# Substitutions in a minibinder against a response regulator receiver domain

The target was a response regulator receiver domain-containing protein from Alphaproteobacteria.

Target sequence: MSQRVLIVEDEALIALDLSFCLEALGHEVVATAADSAEALSAAREGIDLAFVDLNLRDGPTGPALGEALARDWDATVIYLTANPRQVGSGVRGPVGILPKPYTEEVLAQAVRFAVSLRQGRSALPPPELRLLTGAATTLERAGRESRF

Starting minibinder (79 residues): DEEDREFARELLRDFRRFVFARFPDEPDSGFRALFRILDRLDGEEHPEEVYKFIEAAEDFFKNLDSEYYELFRRFLERR

Modelled complex:
């Protein structure tokens, strides 16, 4: 099912490559944003998924931005980062961290996992995806909802 | 227009040669993005898509180091 995707990444080449990958998987990239302000503005148009780098044009604002996108815009958020340890243990909402660099196959698996979570379904994440508490909460809620 | 499309096609072809002459294989995240995009583009894109890609690549080389950026600027000048 086609998803509306926000990419938050200040390196234009990486954002463009991610756009191509997501579009090849059948999703719509509704915006690419280089900082928090652009990302929040784009979220108002409605998004399903967000891929968020931790270090952006406005500083190391990705962790807080990911929480806001998940909390306030009901987005399924995956962090994409070369520095996964920068995501604090207290981060709530986002479902996972995918370290850079990643292969196209690993990205596709991570996207399928995120889509499955939104559909209340279970799918295997790639082993490279470090799950966050948001994923566990979503899977528990989906299990209860699918017990019909 | 057709002249713009031909210019963009030639720019993409020449950029591909520039990249492969200097960076035939690179596992770094930015170089992976560069190579994946080059593999996807076939020369039939709207010119603006090619220009957007070249601008994104310029930004990448500028932030990578001054030697790579200078090589890229010379590529642009020699066209």
């Amino acid at each position: 099912m086609s998803q509306r995707v926000l990419i938050v990444e200040d390196e234009a080449l990486i954002a463009l490559d991610l756009s191509f990958c997501l579009e090849a998987l059948g999703h719509e990239v509704v915006a690419t944003a280089a900082d928090s302000a652009e990302a929040l503005s784009a979220a108002r148009e409605g998004i399903d998924l967000a891929f968020v780098d931790l270090n952006l044009r406005d500083g190391p604002t990705g962790p807080a931005l990911g929480e806001a996108l998940a909390r306030d815009w009901d987005a399924t958020v995956i962090y994409l980062t070369a520095n996964p340890r920068q995501v604090g243990s207290g981060v709530r909402g986002p479902v996972g961290i995918l370290p850079k660099p990643y292969t196209e196959e690993v990205l596709a698996q991570a996207v399928r996992f995120a889509v499955s979570l939104r559909q209340g379904r279970s799918a295997l994440p790639p082993p490279e995806l470090r799950l966050l508490t948001g994923a566990a909460t979503t899977l528990e809620r989906a299990g209860r909802e699918s017990r019909f | 227009d057709e002249e713009d499309r031909e210019f963009a096609r030639e720019l993409l072809r020449d950029f591909r040669r520039f990249v492969f002459a200097r960076f035939p294989d690179e596992p770094d995240s930015g170089f992976r993005a560069l190579f994946r995009i080059l593999d996807r583009l076939d020369g039939e894109e709207h010119p603006e898509e090619v220009y957007k890609f070249i601008e994104a690549a310029e930004d990448f080389f500028k932030n990578l180091d001054s030697e790579y950026y200078e090589l890229f600027r010379r590529f642009l000048e020699r066209r």

The site centred on a helical target surface where hydrophobic A12, L13, L16, F20 and C21 lay alongside acidic D17, with P101 and E104 nearby. The binder met it with helices 2 and 3. All structures and outcomes here were computed, and experiments might show otherwise.

## 1. P27T

Binder loop residue P27 only grazed target P101. With P27T applied, binding was predicted to strengthen greatly, and the mutant became the current lead. T27 had no stable target contact, but binder A33 gained target I14. Removing the rigid proline may have let helix 2 settle differently.

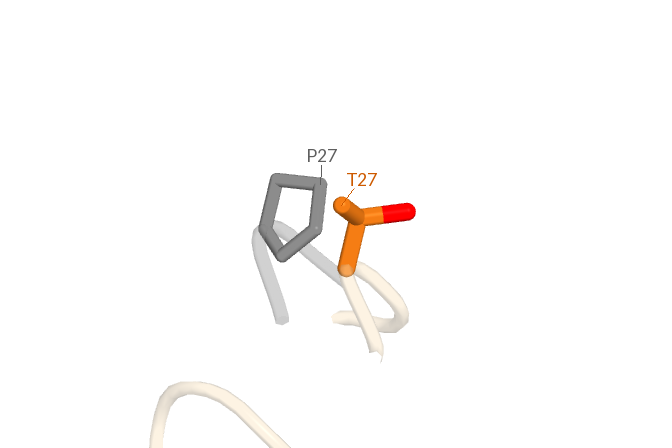
P27T, with the old side chain gray and the new one orange; target residues, blue in other close-ups, are too distant to appear. Each close-up shows one of several predicted models, with close polar atoms joined by dashes; the discussion ignores those that don't recur across predictions.

## 2. I37F

Binder I37, on helix 2, lay against target L13, L16, D17 and F20. I37F severely compromised predicted affinity and was discarded. The complex could not be modelled confidently, perhaps because the rigid ring fitted poorly into the space isoleucine had occupied.

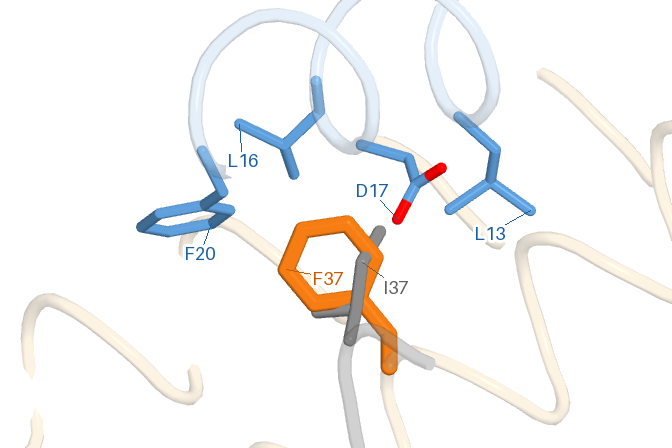
I37F with target L13, L16, D17 and F20.

## 3. E6R/F20Y

The binder's E6 and F20, both on helix 1, made no lasting target contact. E6R/F20Y was computed to be neutral for binding and was not retained. Neither new side chain engaged the target, which probably explained the indifference.

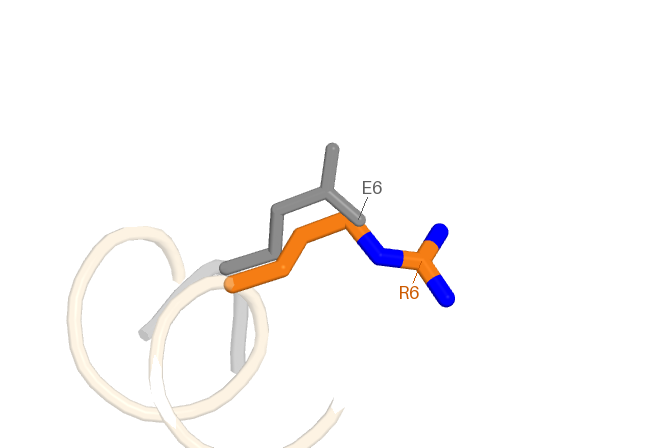
E6R, with no target residue near enough to be drawn.

## 4. E49K/K52R

On binder helix 3, E49 had no stable target contact and K52 brushed target L16. With E49K/K52R in place, predicted binding rose, and this mutant became the current lead. K49 rested against target F20 and R52 against L16, while binder D59 gained target A12. The long aliphatic stems of lysine and arginine may have covered the hydrophobic patch's edge, although neither substitution was tested alone.

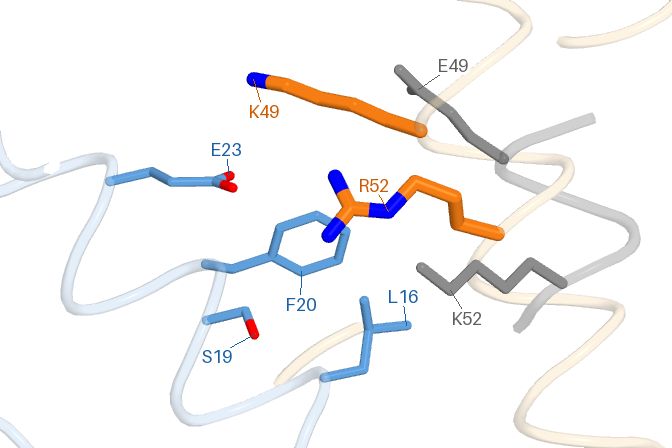
E49K/K52R with target L16, S19, F20 and E23.

## 5. R40Y

Binder R40, on helix 2, contacted target F20 and C21 and formed a salt bridge with E104. R40Y diminished modelled affinity and was dropped. Tyrosine kept all three partners, and binder I37 gained target L13, but a hydrogen bond replaced the salt bridge. Positive charge therefore seemed useful opposite target E104.

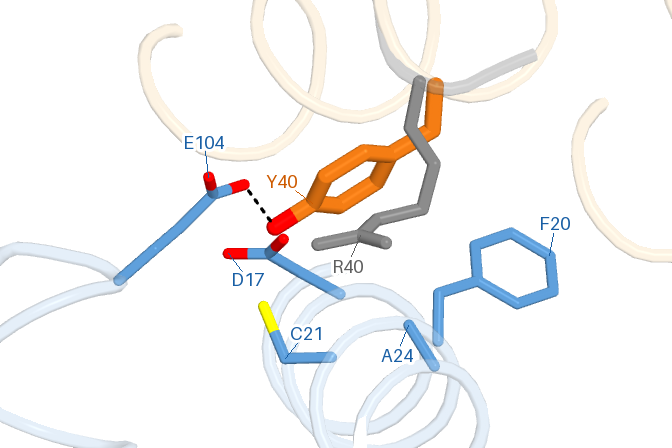
R40Y with target D17, F20, C21, A24 and E104.

## 6. R36S

Binder R36, on helix 2, formed a salt bridge with target D17 and a hydrogen bond to the Y102 backbone. Once R36S was introduced, predicted binding was neither tighter nor weaker, and the current lead stood. S36 hydrogen-bonded to target D17, while binder D59 lost target A12. A small polar group apparently sufficed here.

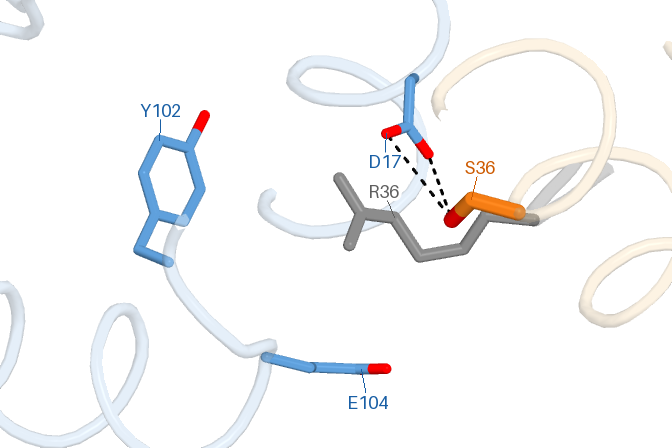
R36S with target D17, Y102 and E104.

## 7. F53D

Binder F53, on helix 3, packed against target L13 and L16. F53D was predicted to weaken binding sharply and was rejected. No reliable binding arrangement emerged. Replacing an aromatic ring with a carboxylate probably removed hydrophobic packing and placed a charge where it was costly to bury.

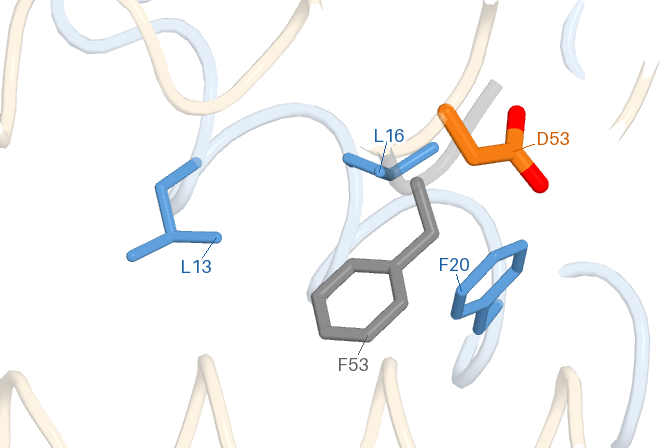
F53D with target L13, L16 and F20.

## 8. A56I

Binder A56, on helix 3, touched target A12 and L13. A56I left computed affinity about the same and was not carried forward. I56 additionally reached target L16, but binder D59 lost target A12. The position seemed to accommodate the larger side chain without net benefit.

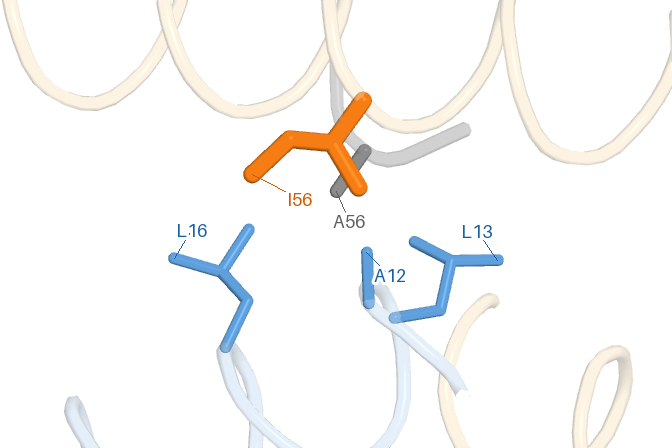
A56I with target A12, L13 and L16.

## 9. A57W

Binder A57, on helix 3, made marginal contact with target L13. A57W was a large loss for predicted binding and was discarded. W57 packed against target L13, and binder I37 and R52 gained target L13 and F20, respectively. However, binder A56 lost target A12 and L13, and binder D59 lost A12 too. The bulky indole may have levered this part of the helix away.

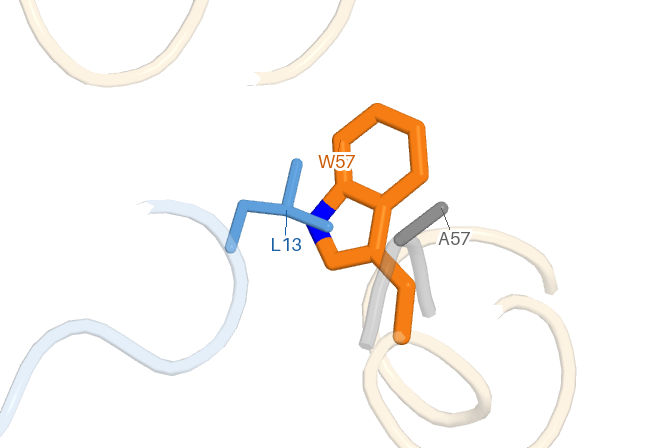
A57W with target L13.

## 10. I37L/A56L

In the current lead, binder I37 contacted target L16, D17 and F20, and binder A56 contacted target A12 and L13. With I37L/A56L in place, modelled binding fell steeply, and the pair was dropped. L37 added target L13, while L56 exchanged L13 for L16. Binder L41 and K49 lost target F20, and binder F53 lost target L16. The leucines probably disturbed neighbouring packing, but their effects could not be separated.

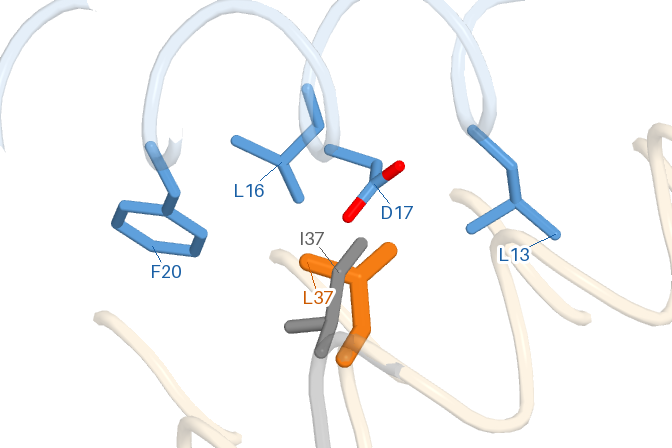
I37L with target L13, L16, D17 and F20.

## 11. R32P/R36W

On binder helix 2, R32 skimmed target P101, while R36 bonded to target D17 and the Y102 backbone. R32P/R36W greatly diminished predicted affinity and was rejected. P32 had no stable target contact, and W36 touched target D17 without either polar bond. Binder I37 traded target L16 for L13, and binder R40 lost target C21. Helix distortion by proline, crowding by tryptophan, or both could have been responsible.

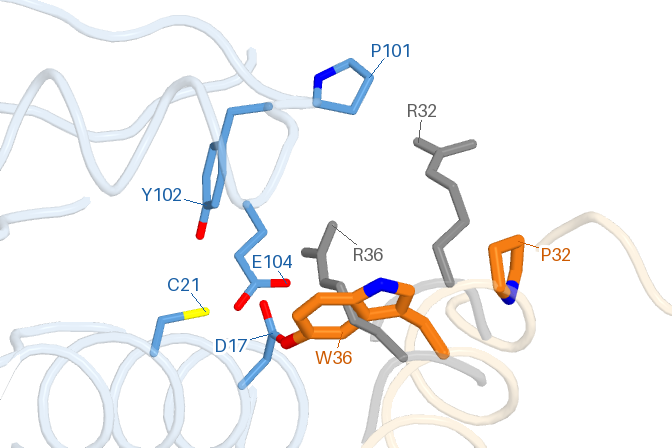
R32P/R36W with target D17, C21, P101, Y102 and E104.

## 12. S29L

Binder S29, on helix 2, lightly touched target E11 and I14 in the current lead. Once S29L was introduced, the design was predicted to bind more tightly and became the current lead. L29 packed against target K100 and P101, while binder R36 gained target C21 and binder I37 gained target L13. Leucine plausibly suited the nonpolar surface of the proline ring and lysine stem in this target loop.

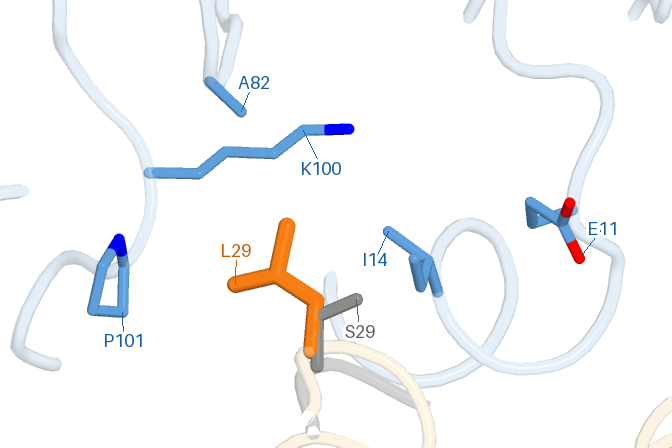
S29L with target E11, I14, A82, K100 and P101.

## 13. A33I

Binder A33, on helix 2, sat against target L13, I14 and D17. A33I was predicted to weaken binding and was not kept. I33 retained those partners, but binder L29 lost target K100, and binder R36 lost its packing against target D17 and C21. The branched side chain may have acted as a wedge between the helices.

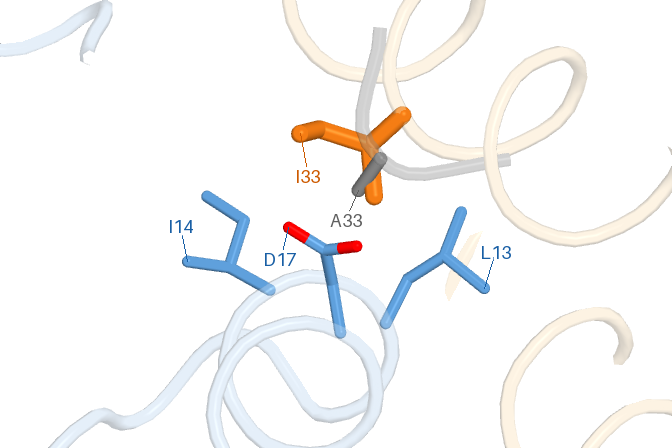
A33I with target L13, I14 and D17.

## 14. D59Y

Binder D59, on helix 3, now only grazed target A12. D59Y spared modelled affinity, and the current lead was unchanged. Y59 made only glancing contact with target D10 and A12, suggesting a peripheral position.

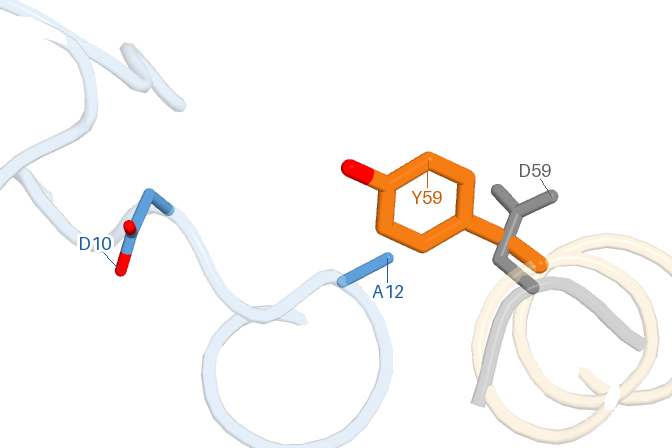
D59Y with target D10 and A12.

## 15. A33I/I37Y

Binder A33 contacted target L13, I14 and D17, and binder I37 contacted target L13, L16, D17 and F20. A33I/I37Y was a loss for computed binding and was discarded. I33 kept its partners, while Y37 hydrogen-bonded to target D17 but left both leucines. Binder R52 gained target F20 and a salt bridge with E23, whereas binder L29 moved to target I14 and, along with binder R32, lost the target loop. Those losses may have outweighed the new bonds. Because A33I alone was also unfavourable, the contribution of I37Y remained unclear.

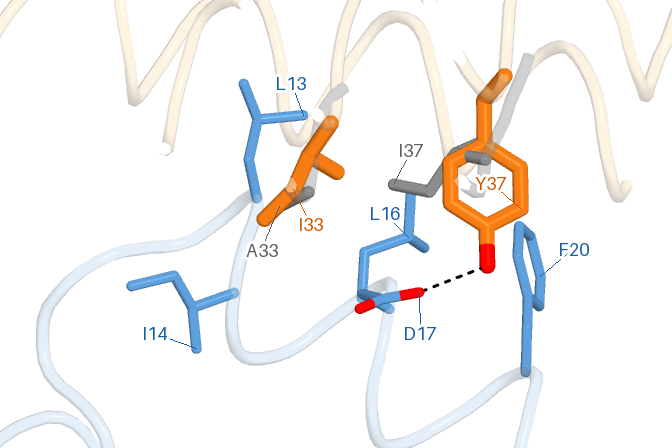
A33I/I37Y with target L13, I14, L16, D17 and F20.

## 16. A33H/A57V

Binder A33 lay against target L13, I14 and D17, while binder A57 brushed target L13. With A33H/A57V in place, predicted binding fell, and the current lead stood. H33 hydrogen-bonded to target D17 but lost L13, and binder R36 lost target C21. V57 still only brushed target L13. Crowding at position 33 was a plausible cause, although neither substitution was isolated.

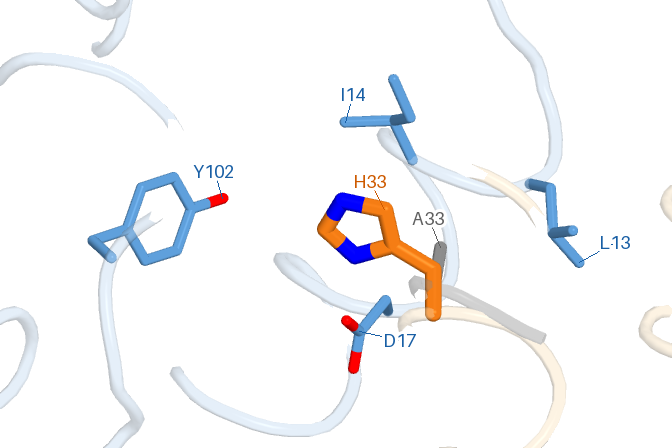
A33H with target L13, I14, D17 and Y102.

## Final design and target preferences

The best design carried P27T/S29L/E49K/K52R. It had a confidently modelled interface and was predicted to bind far better than the start.

Final sequence: DEEDREFARELLRDFRRFVFARFPDETDLGFRALFRILDRLDGEEHPEKVYRFIEAAEDFFKNLDSEYYELFRRFLERR

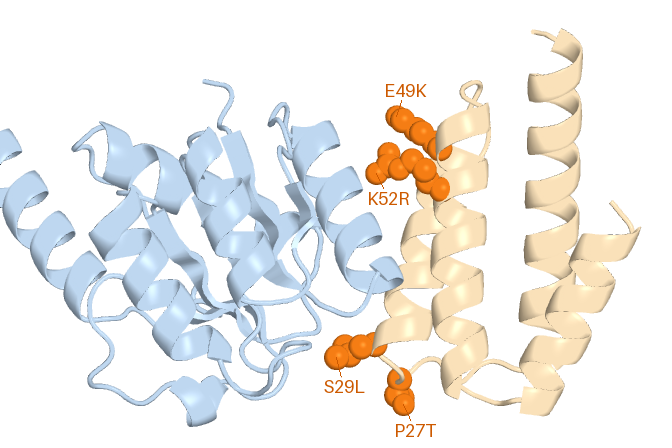
The final complex, with the target pale blue, the binder pale orange and side chains differing from the start shown as orange spheres.

The predictions favoured close hydrophobic packing over target L13, L16 and F20. Binder I37 and F53 supplied it, supported by L34, L41, A56 and F60, with small alanines preferred at 33 and 57. Around this core, they favoured arginine at 40 opposite target E104, leucine at 29 against target K100 and P101, the K49/R52 pair, and threonine over proline at loop position 27. Arginine or serine served at 36 opposite target D17, while 56 tolerated isoleucine and 59 tyrosine.

The predictions disfavoured an acid at binder position 53, phenylalanine at 37, tyrosine at 40, bulk at 33 or 57, and the I37L/A56L and R32P/R36W pairs. New contacts generally brought no predicted benefit when they displaced existing packing.